# Recognition of a Streptococcus phage repressor by a designed antibody Fv

The antibody Fv examined here covered a surface of strands and flanking loops on a phage transcriptional repressor from Streptococcus. The strands presented aromatic and aliphatic side chains among charged ones, and the loops were rich in aspartate and glutamate.

Target sequence: MQVETIELPVDYDADFVIPVYGDSMEPDYHSGDYVFVKLSVELVDGDIGVFEYYGDAYIKQLLINNEGAFLHSLNDKYSDIQIDRDSDFRIIGEVMGSYREN

Starting design: VH: EVQLVESGGGLVKPGGSLRLSCAASGFTGIFTEDNWVRQAPGKGLEWVGRIINTVYSTPTDYAAPVKGRFTISRDDSKNTLYLQMNSLKSEDTAVYYCTTLHLNSGDGAPFFYWGQGTLVTVSS VL: QSVLTQPPSVSGAPGQRVTISCTGSSSFNLDGIPVYWYQQLPGTAPKLIIYGKGNRASGVPDRFSASKSGPSASLAITGLQAEDEADYYCQSLDLSDKITVVFGTGTKVTVL

Predicted starting complex, target first:
Amino acid sequence: MQVETIELPVDYDADFVIPVYGDSMEPDYHSGDYVFVKLSVELVDGDIGVFEYYGDAYIKQLLINNEGAFLHSLNDKYSDIQIDRDSDFRIIGEVMGSYREN
Amino acid sequence: EVQLVESGGGLVKPGGSLRLSCAASGFTGIFTEDNWVRQAPGKGLEWVGRIINTVYSTPTDYAAPVKGRFTISRDDSKNTLYLQMNSLKSEDTAVYYCTTLHLNSGDGAPFFYWGQGTLVTVSS
Amino acid sequence: QSVLTQPPSVSGAPGQRVTISCTGSSSFNLDGIPVYWYQQLPGTAPKLIIYGKGNRASGVPDRFSASKSGPSASLAITGLQAEDEADYYCQSLDLSDKITVVFGTGTKVTVL
């Protein structure tokens, strides 16, 4: 029997795969989804990335504008986190794609 | 320094039960994915199962040979991962490793930390 | 079930190059999926040495390298040294249904 729905990954050019924790990136990413991550420190405004902020890893959208740099949650329930020169902050990598189990 | 220490291994008869523990130290934060991996004497690595911590639940997945017999759980207050093994068979004889994914600050590579393993022998 | 097949053993003299293949079964394609490589010294737990597109873990010498093409991945060790004598495993993910972890069958490297 041929199955119409096949959830095969696209080549994301990724270095590792991690699960999403939390609902801060809903509706685009749900807790328990997997993201494919490429190690990179060269993210630009609008990119989805994995960041370390005060010892914890987060999946957020990087926003850079005239007011500064921000970690933005796609879920409107959450406020932006402003990053400044004193922040304990690292870019881990860029999210290249995601995979959701059915 | 991150450390994972397995314990609870030993000799058990077929049909018996055993509970393994994996105590974590040397880091803080939330473990999002923990795995059990086993290695029979002189054989290769075999994935046993995992537990994922989501905001809503802690779903588990198991390899076919252990499904229905093994259960993975966590106690976050003790920072400890458990593997409950029931209805043990001789083919379950192996060193059992816990491994957890953690993204280290400043060290570059994300990687799975591994414990040193605990031996389970199932024999008459 | 998905299988990652490796040669059971490879050998080389000190200073030589050895390669270890890691090939998915006909329904298991490594293209687009990260591959991890582990070294296991006798009596010890496995240690990650390479991940992704050949990124070396911290402290791993540059004589270890890896590549991936289609259903296959490969680990190369150049300038082979006695300390490289160990078992080596590839590992990836099977995404055909639920995400499951798949280890390769393992390769013993012998230094002659």
């Amino acid at each position: 029997m041929q199955v119409e729905t096949i959830e095969l990954p696209v080549d994301y050019d990724a270095d590792f795969v991690i699960p999403v924790y939390g609902d801060s990136m809903e509706p685009d990413y749900h807790s328990g989804d997997y993201v494919f991550v490429k190690l990179s420190v060269e993210l630009v405004d609008g990119d989805i990335g994995v960041f370390e902020y005060y010892g914890d890893a987060y999946i957020k959208q990087l926003l850079i504008n005239n007011e500064g740099a921000f970690l933005h949650s796609l879920n409107d329930k959450y406020s932006d986190i402003q990053i400044d020169r004193d922040s304990d902050f690292r870019i881990i990598g860029e999210v290249m794609g995601s995979y959701r189990e059915n | 320094e991150v450390q994972l220490v397995e314990s609870g291994g030993g000799l058990v008869k077929p049909g018996g039960s055993l509970r393994l523990s994996c105590a974590a130290s040397g880091f803080t934060g939330i473990f999002t994915e923990d795995n059990w991996v086993r290695q029979a004497p002189g054989k290769g690595l075999e994935w046993v199962g995992r537990i994922i911590n989501t905001v809503y639940s802690t779903p588990t997945d198991y390899a076919a040979p252990v499904k229905g017999r093994f259960t993975i759980s966590r106690d976050d207050s003790k920072n400890t991962l458990y593997l409950q093994m029931n209805s043990l068979k001789s083919e379950d004889t192996a060193v059992y490793y816990c491994t957890t994914l953690h993204l280290n600050s400043g060290d570059g590579a994300p990687f799975f930390y591994w414990g040193q393993g605990t031996l389970v022998t199932v024999s008459s | 079930q998905s299988v990652l097949t490796q040669p059971p053993s490879v050998s080389g003299a000190p200073g030589q190059r050895v390669t270890i293949s890691c090939t998915g079964s006909s329904s298991f394609n490594l293209d687009g999926i990260p591959v991890y490589w582990y070294q296991q010294l006798p009596g010890t737990a496995p240690k990650l040495i390479i991940y992704g597109k050949g990124n070396r873990a911290s402290g791993v010498p540059d004589r270890f390298s890896a590549s991936k093409s289609g259903p296959s991945a490969s680990l190369a060790i150049t300038g082979l040294q006695a300390e490289d004598e160990a078992d080596y495993y590839c590992q990836s993910l099977d995404l055909s249904d639920k995400i499951t972890v798949v280890f390769g069958t393992g390769t013993k490297v012998t230094v002659l």

All structures and binding outcomes came from computation rather than measurement. Binder residues are marked HC (heavy chain) or LC (light chain), and unmarked residues belong to the target. Numbering is sequential along each chain and follows no antibody convention. The starting design served as the first running best.

## 1. LC positions 36 and 55

With tryptophan in place of LC Tyr36 and aspartate in place of LC Asn55, computed binding went down. The tyrosine had rested against target Phe16, while the asparagine had grazed Asp15 and Leu39. The mutant could not be placed reliably, so crowding at Phe16 and repulsion from Asp15 remained only possible causes.

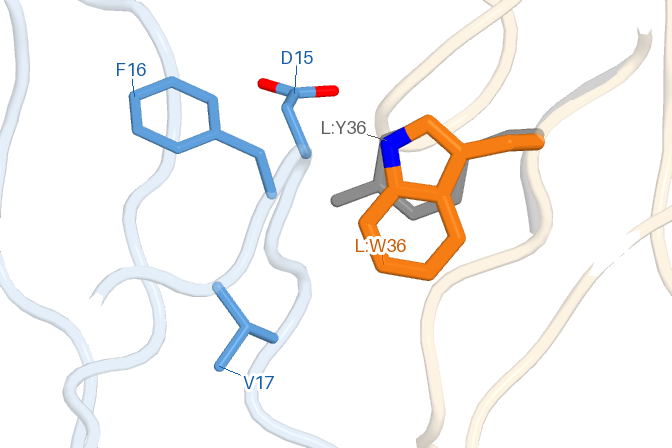
Tryptophan (orange) in place of LC Tyr36 (gray), overlaid on the earlier pose beside target Asp15, Phe16 and Val17 (blue). Here and below, any dashes link polar atoms that lie close in one sampled model; a bond that most other predictions lack is treated as absent in the text.

## 2. HC positions 32 and 55, LC position 52

Isoleucine in place of HC Thr32, glutamine in place of HC Val55 and arginine in place of LC Gly52 made predicted affinity fall sharply. The threonine had brushed Pro19 and Tyr21, the valine had met Gly22, and the glycine had hydrogen-bonded to Asp15, backbone to backbone. No dependable complex emerged. Such a close approach may have left little room for arginine, although that change was not isolated.

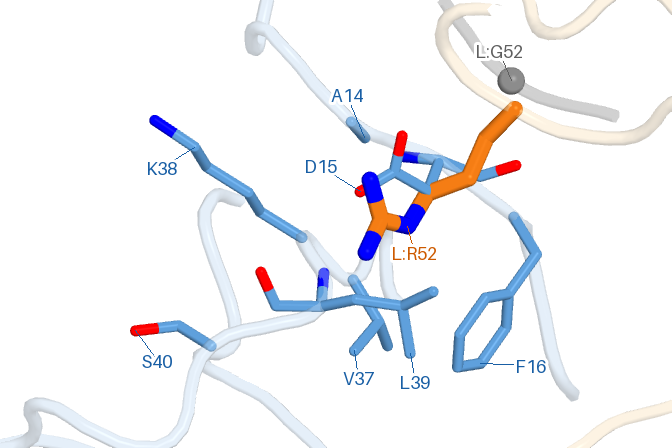
Arginine in place of LC Gly52, overlaid on the earlier pose near target Asp15, Phe16 and Lys38.

## 3. LC position 95

Aspartate in place of LC Leu95 was predicted to diminish binding greatly. The leucine had lain against Pro9 and Tyr99, with a backbone hydrogen bond to the latter. The mutant's placement was uncertain, but a carboxylate, which is costly to strip of water, probably suited this nonpolar patch poorly.

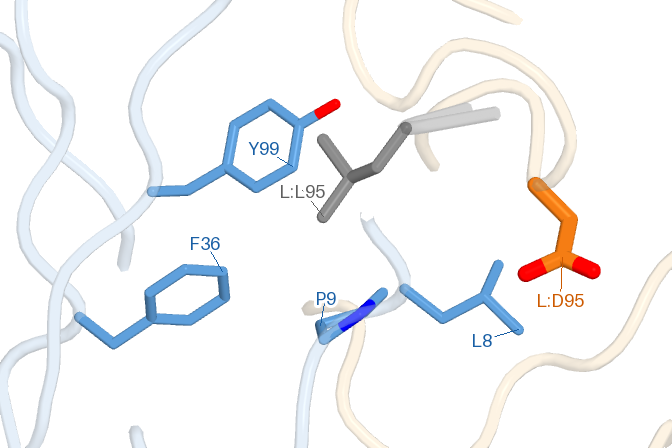
Aspartate in place of LC Leu95, superimposed on the earlier pose with target Leu8, Pro9 and Tyr99.

## 4. HC position 105 and LC position 34

The mutant with tyrosine in place of HC Ser105 and leucine in place of LC Pro34 ranked far lower. The serine had scarcely reached Glu52 and Arg90, whereas the proline had nestled among Ala14, Asp15, Phe16, Val17 and Phe36. Losing that compact, rigid ring was a plausible cause, though the changes were paired and yielded no trustworthy geometry.

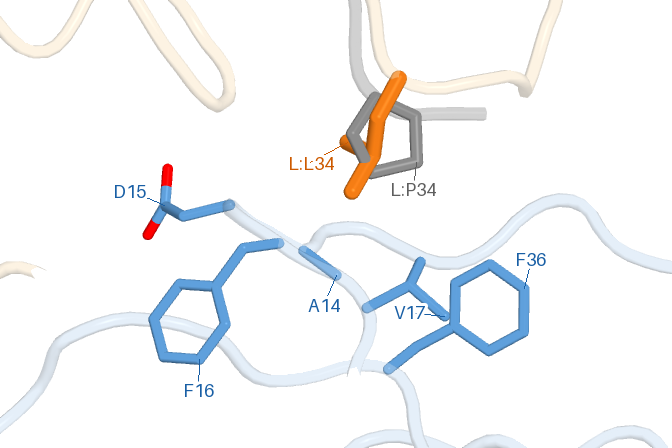
Leucine in place of LC Pro34 among target Phe16, Val17 and Phe36.

## 5. HC position 32 and LC position 55

With phenylalanine in place of HC Thr32 and isoleucine in place of LC Asn55, computed binding went down steeply. Both original residues had made only glancing contacts, the threonine with Pro19 and Tyr21 and the asparagine with Asp15 and Leu39. These did not explain so large a loss, and the mutant's binding mode was unresolved.

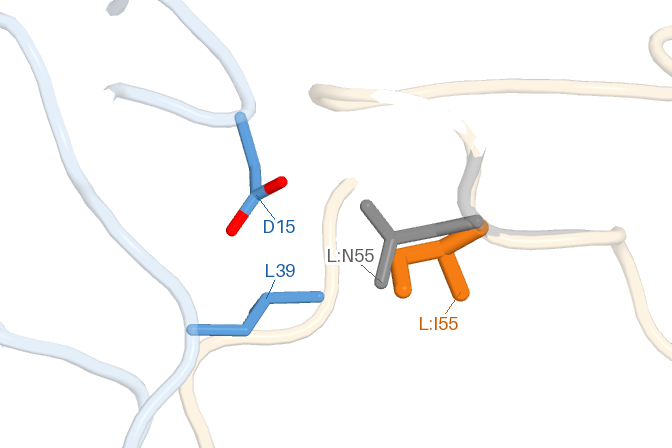
Isoleucine in place of LC Asn55, overlaid on the earlier pose beside target Asp15 and Leu39.

## 6. HC position 110

Isoleucine in place of HC Pro110 was predicted to boost binding, and this mutant became the running best. In the third HC binding loop, proline had contacted Phe16 and Leu39, of which isoleucine kept only Phe16. However, LC Asn55 now settled against Leu39, LC Lys53 gained a backbone hydrogen bond to Asp15, and LC Asp31 no longer lay close to the like charge of target Asp11. The benefit may therefore have come from a reseating of the light chain.

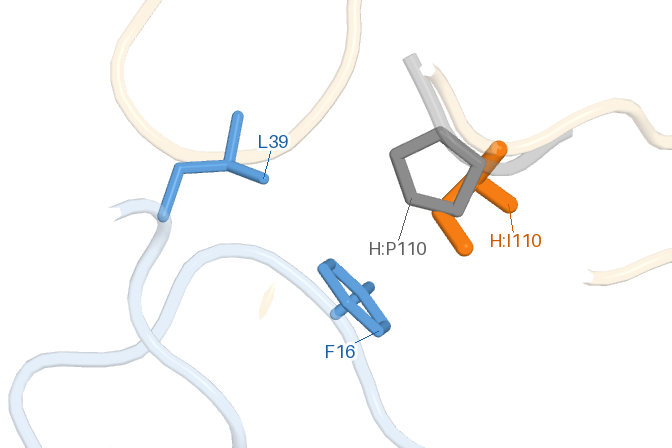
Isoleucine in place of HC Pro110, with target Phe16 and Leu39.

## 7. HC positions 32 and 33, LC position 36

Serine in place of HC Thr32, leucine in place of HC Glu33 and phenylalanine in place of LC Tyr36 produced a large fall in predicted affinity. In the running best, the threonine had leaned on Pro19 and the glutamate had skimmed Pro19 and Tyr34. The LC tyrosine had both contacted Phe16 and hydrogen-bonded to the Val17 backbone. Removing its hydroxyl may have contributed, but no reliable model was available to show this.

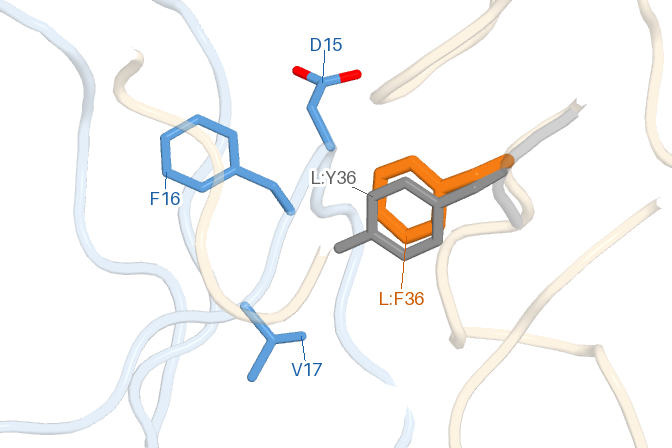
Phenylalanine in place of LC Tyr36, superimposed on the earlier pose near target Phe16 and Val17.

## 8. HC position 110 and LC position 32

With asparagine in place of HC Ile110 and valine in place of LC Gly32, the mutant ranked lower. Valine engaged Val10 and Asp11, on a stretch that glycine had only brushed, but asparagine gave up Phe16 and found no stable partner. Elsewhere, LC Lys53 traded its backbone hydrogen bond to Asp15 for a salt bridge with Asp11, and HC Arg50 lost its hydrogen bond to Tyr34. The losses, including nonpolar contact at Phe16, apparently outweighed the gains.

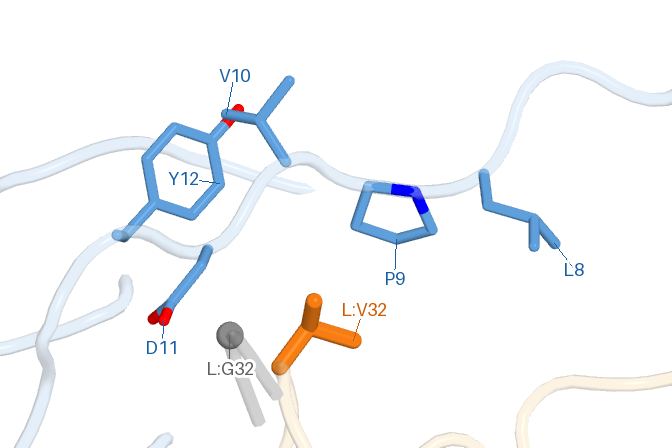
Valine in place of LC Gly32 alongside target Val10, Asp11 and Tyr12.

## 9. LC positions 32, 97 and 99

Valine in place of LC Gly32, methionine in place of LC Asp97 and asparagine in place of LC Ile99 sent computed binding far down. The aspartate had made a backbone hydrogen bond to target Tyr99. The isoleucine had sat against target Tyr34, Tyr99 and Glu101, with a backbone hydrogen bond to the last. A polar amide may have matched these rings poorly, although the complex was too uncertain to apportion the loss.

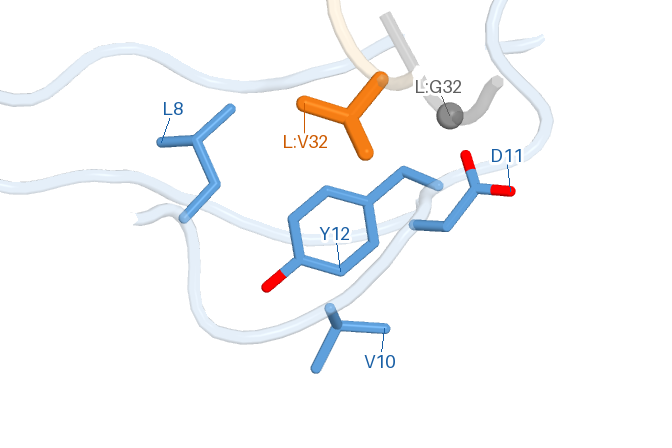
Valine in place of LC Gly32 near target Leu8, Val10 and Asp11.

## 10. HC position 103

With isoleucine in place of HC Leu103, predicted affinity fell. Leucine had fitted against Ile18 and Ala57, and the mutant had no well-defined placement. Since the two isomers are similarly hydrophobic, branching nearer the backbone may have been awkward in the loop as it then stood.

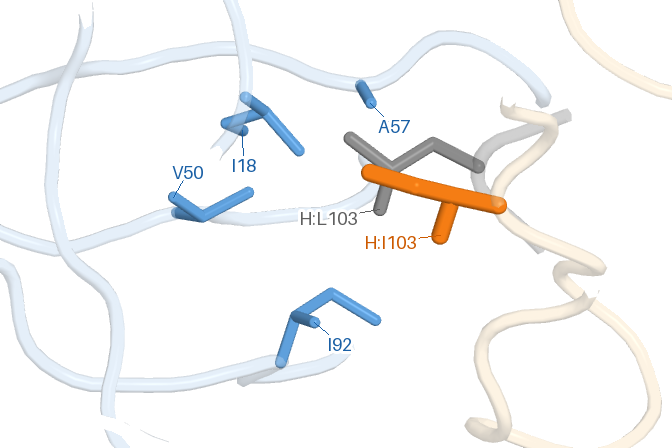
Isoleucine in place of HC Leu103, with target Ile18, Ala57 and Ile92.

## 11. LC positions 55 and 99

Tyrosine in place of LC Asn55 and leucine in place of LC Ile99 made computed binding go up, and both joined HC Ile110 in the running best. Asparagine had hydrogen-bonded to Asp15 and touched Leu39, whereas tyrosine lay against both. Leucine kept target Tyr34 and Tyr99, released Glu101 and reached Phe36, as did LC Ile33. Fuller coverage of this aromatic cluster may have offset the loss of the HC Arg50 salt bridge to Glu101 and the LC Leu95 backbone hydrogen bond. Neither change could be credited alone.

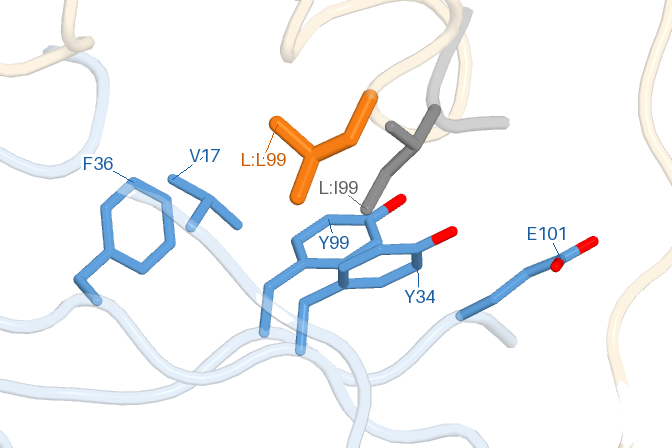
Leucine in place of LC Ile99 among target Tyr34, Phe36 and Tyr99.

## 12. HC positions 30, 103 and 104

With methionine in place of HC Ile30, isoleucine in place of HC Leu103 and leucine in place of HC Asn104, predicted affinity rose, and all three changes were carried forward. Methionine preserved the contact with Tyr21. HC Ile103 met Ile18 and Ala57, where leucine had most recently met Phe16 and Ala57. HC Leu104 just reached Arg90, whereas asparagine had lacked a consistent partner. Because HC Ile103 alone had ranked lower earlier, its effect may have depended on context or been outweighed by the other changes.

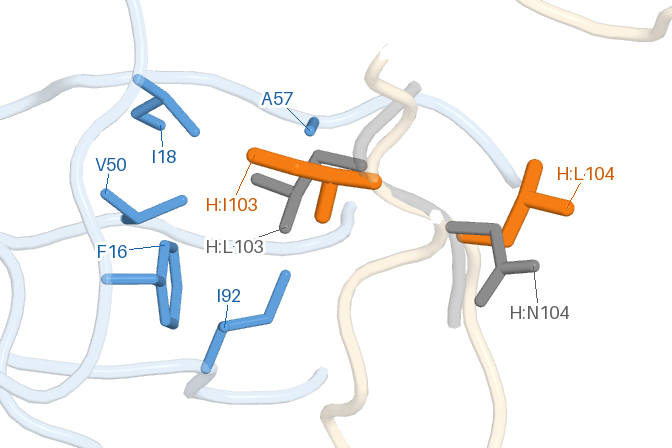
Isoleucine in place of HC Leu103 and leucine in place of HC Asn104, with target Phe16, Ile18 and Ala57.

## 13. HC position 101, LC positions 33 and 36

Isoleucine in place of HC Leu101, arginine in place of LC Ile33 and alanine in place of LC Tyr36 were predicted to diminish binding severely. The original residues had covered Ile18, Phe36 and Phe16, respectively. No credible arrangement was found. Altered branching, a charge beside Phe36, or loss of the tyrosine ring and its hydrogen bond to Val17 could each have contributed.

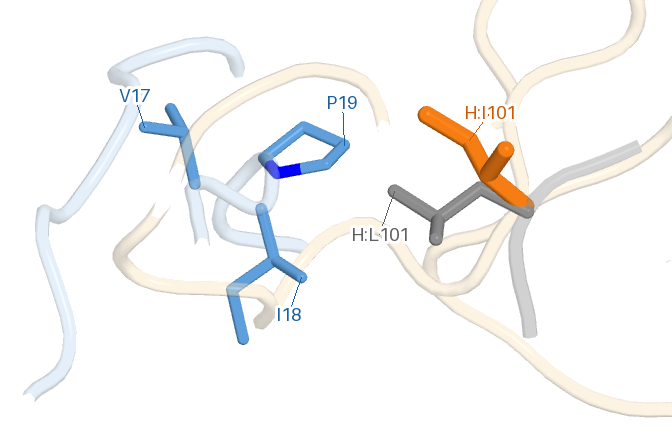
Isoleucine in place of HC Leu101, overlaid on the earlier pose beside target Val17, Ile18 and Pro19.

## 14. HC position 106

Alanine in place of HC Gly106 left computed binding essentially unchanged and was not retained. Glycine had skirted Glu52 and Arg90, and alanine grazed only Arg90. This peripheral site seemed to tolerate a methyl group, even though HC Ile52 lost contact with Tyr34 and HC Leu101 with Ile18.

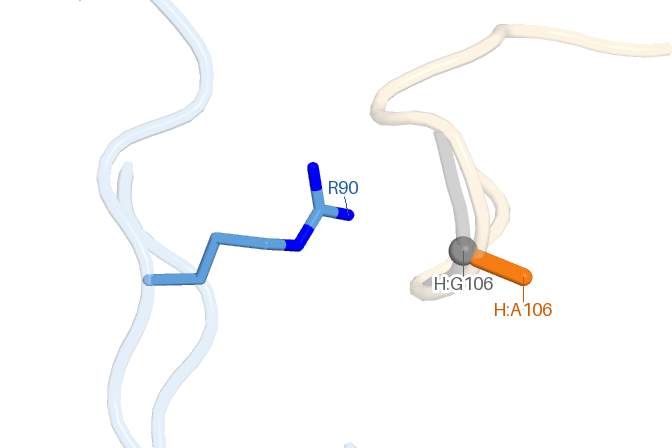
Alanine in place of HC Gly106 near target Arg90.

## 15. HC positions 103, 106 and 108

A mutant carrying threonine in place of HC Ile103, glutamine in place of HC Gly106 and phenylalanine in place of HC Gly108 ranked lower. Threonine lost Ile18 and hardly reached Ala57. Glutamine stayed at the margin of Glu52 and Arg90, while phenylalanine exchanged a faint contact with Arg90 for faint ones with Phe16 and Ala57. The smaller, polar threonine probably surrendered packing that the added bulk did not replace.

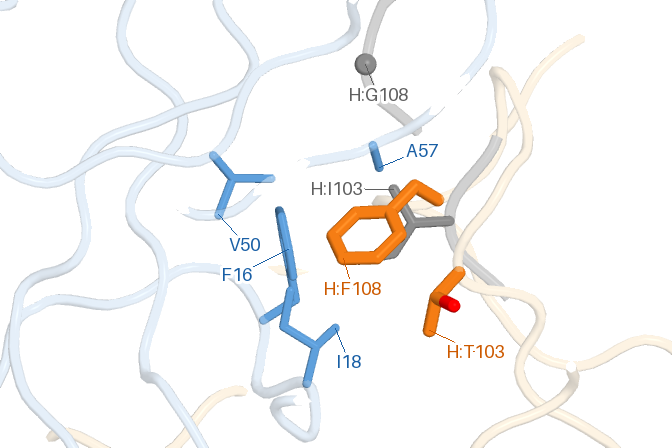
Phenylalanine in place of HC Gly108 and threonine in place of HC Ile103 near target Phe16, Ile18 and Ala57, with the earlier binder overlaid on the new pose.

## 16. LC position 51

With arginine in place of LC Tyr51, predicted affinity fell steeply. This framework tyrosine had rested on Leu39, and the mutant could not be positioned with confidence. A flexible, charged side chain was presumably a poor substitute for a ring against leucine.

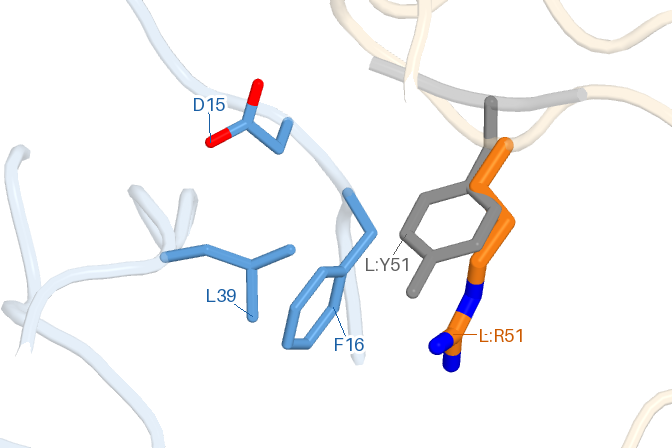
Arginine in place of LC Tyr51, superimposed on the earlier pose with target Asp15, Phe16 and Leu39.

## The final design and the target's preferences

The best design overall was mutant 12, which carried HC Met30, Ile103, Leu104 and Ile110 together with LC Tyr55 and Leu99. It ranked far higher than the start, and its interface was predicted with moderate confidence.

Final design: VH: EVQLVESGGGLVKPGGSLRLSCAASGFTGMFTEDNWVRQAPGKGLEWVGRIINTVYSTPTDYAAPVKGRFTISRDDSKNTLYLQMNSLKSEDTAVYYCTTLHILSGDGAIFFYWGQGTLVTVSS VL: QSVLTQPPSVSGAPGQRVTISCTGSSSFNLDGIPVYWYQQLPGTAPKLIIYGKGYRASGVPDRFSASKSGPSASLAITGLQAEDEADYYCQSLDLSDKLTVVFGTGTKVTVL

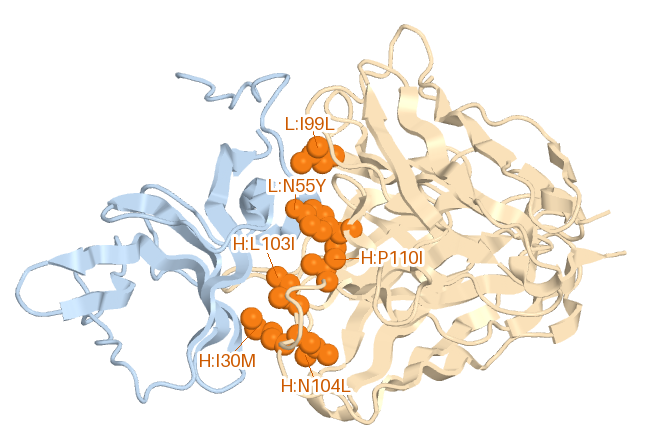
The final complex, with the target pale blue, the binder pale orange and the side chains that differ from the start as orange spheres.

The predictions favored nonpolar coverage of two neighboring regions. Around target Phe16, Ile18, Leu39 and Ala57, they preferred isoleucine at HC 110, an aliphatic side chain at HC 103 and tyrosine over arginine at LC 51. Around target Tyr34, Phe36 and Tyr99, they preferred leucine at LC 95 and LC 99, the latter introduced together with LC Tyr55 beside Asp15 and Leu39.

They also favored keeping the compact LC Pro34 and the hydrogen-bonding LC Tyr36 and Gly52 along the target strand from Asp15 to Val17, as well as HC Thr32 near Pro19, although this evidence came only from combined changes. The clearest things to avoid were aspartate at LC 95 and arginine at LC 51. More tentatively, the predictions disfavored small polar side chains at HC 103, HC 110 and LC 99, where the target offered hydrophobic partners.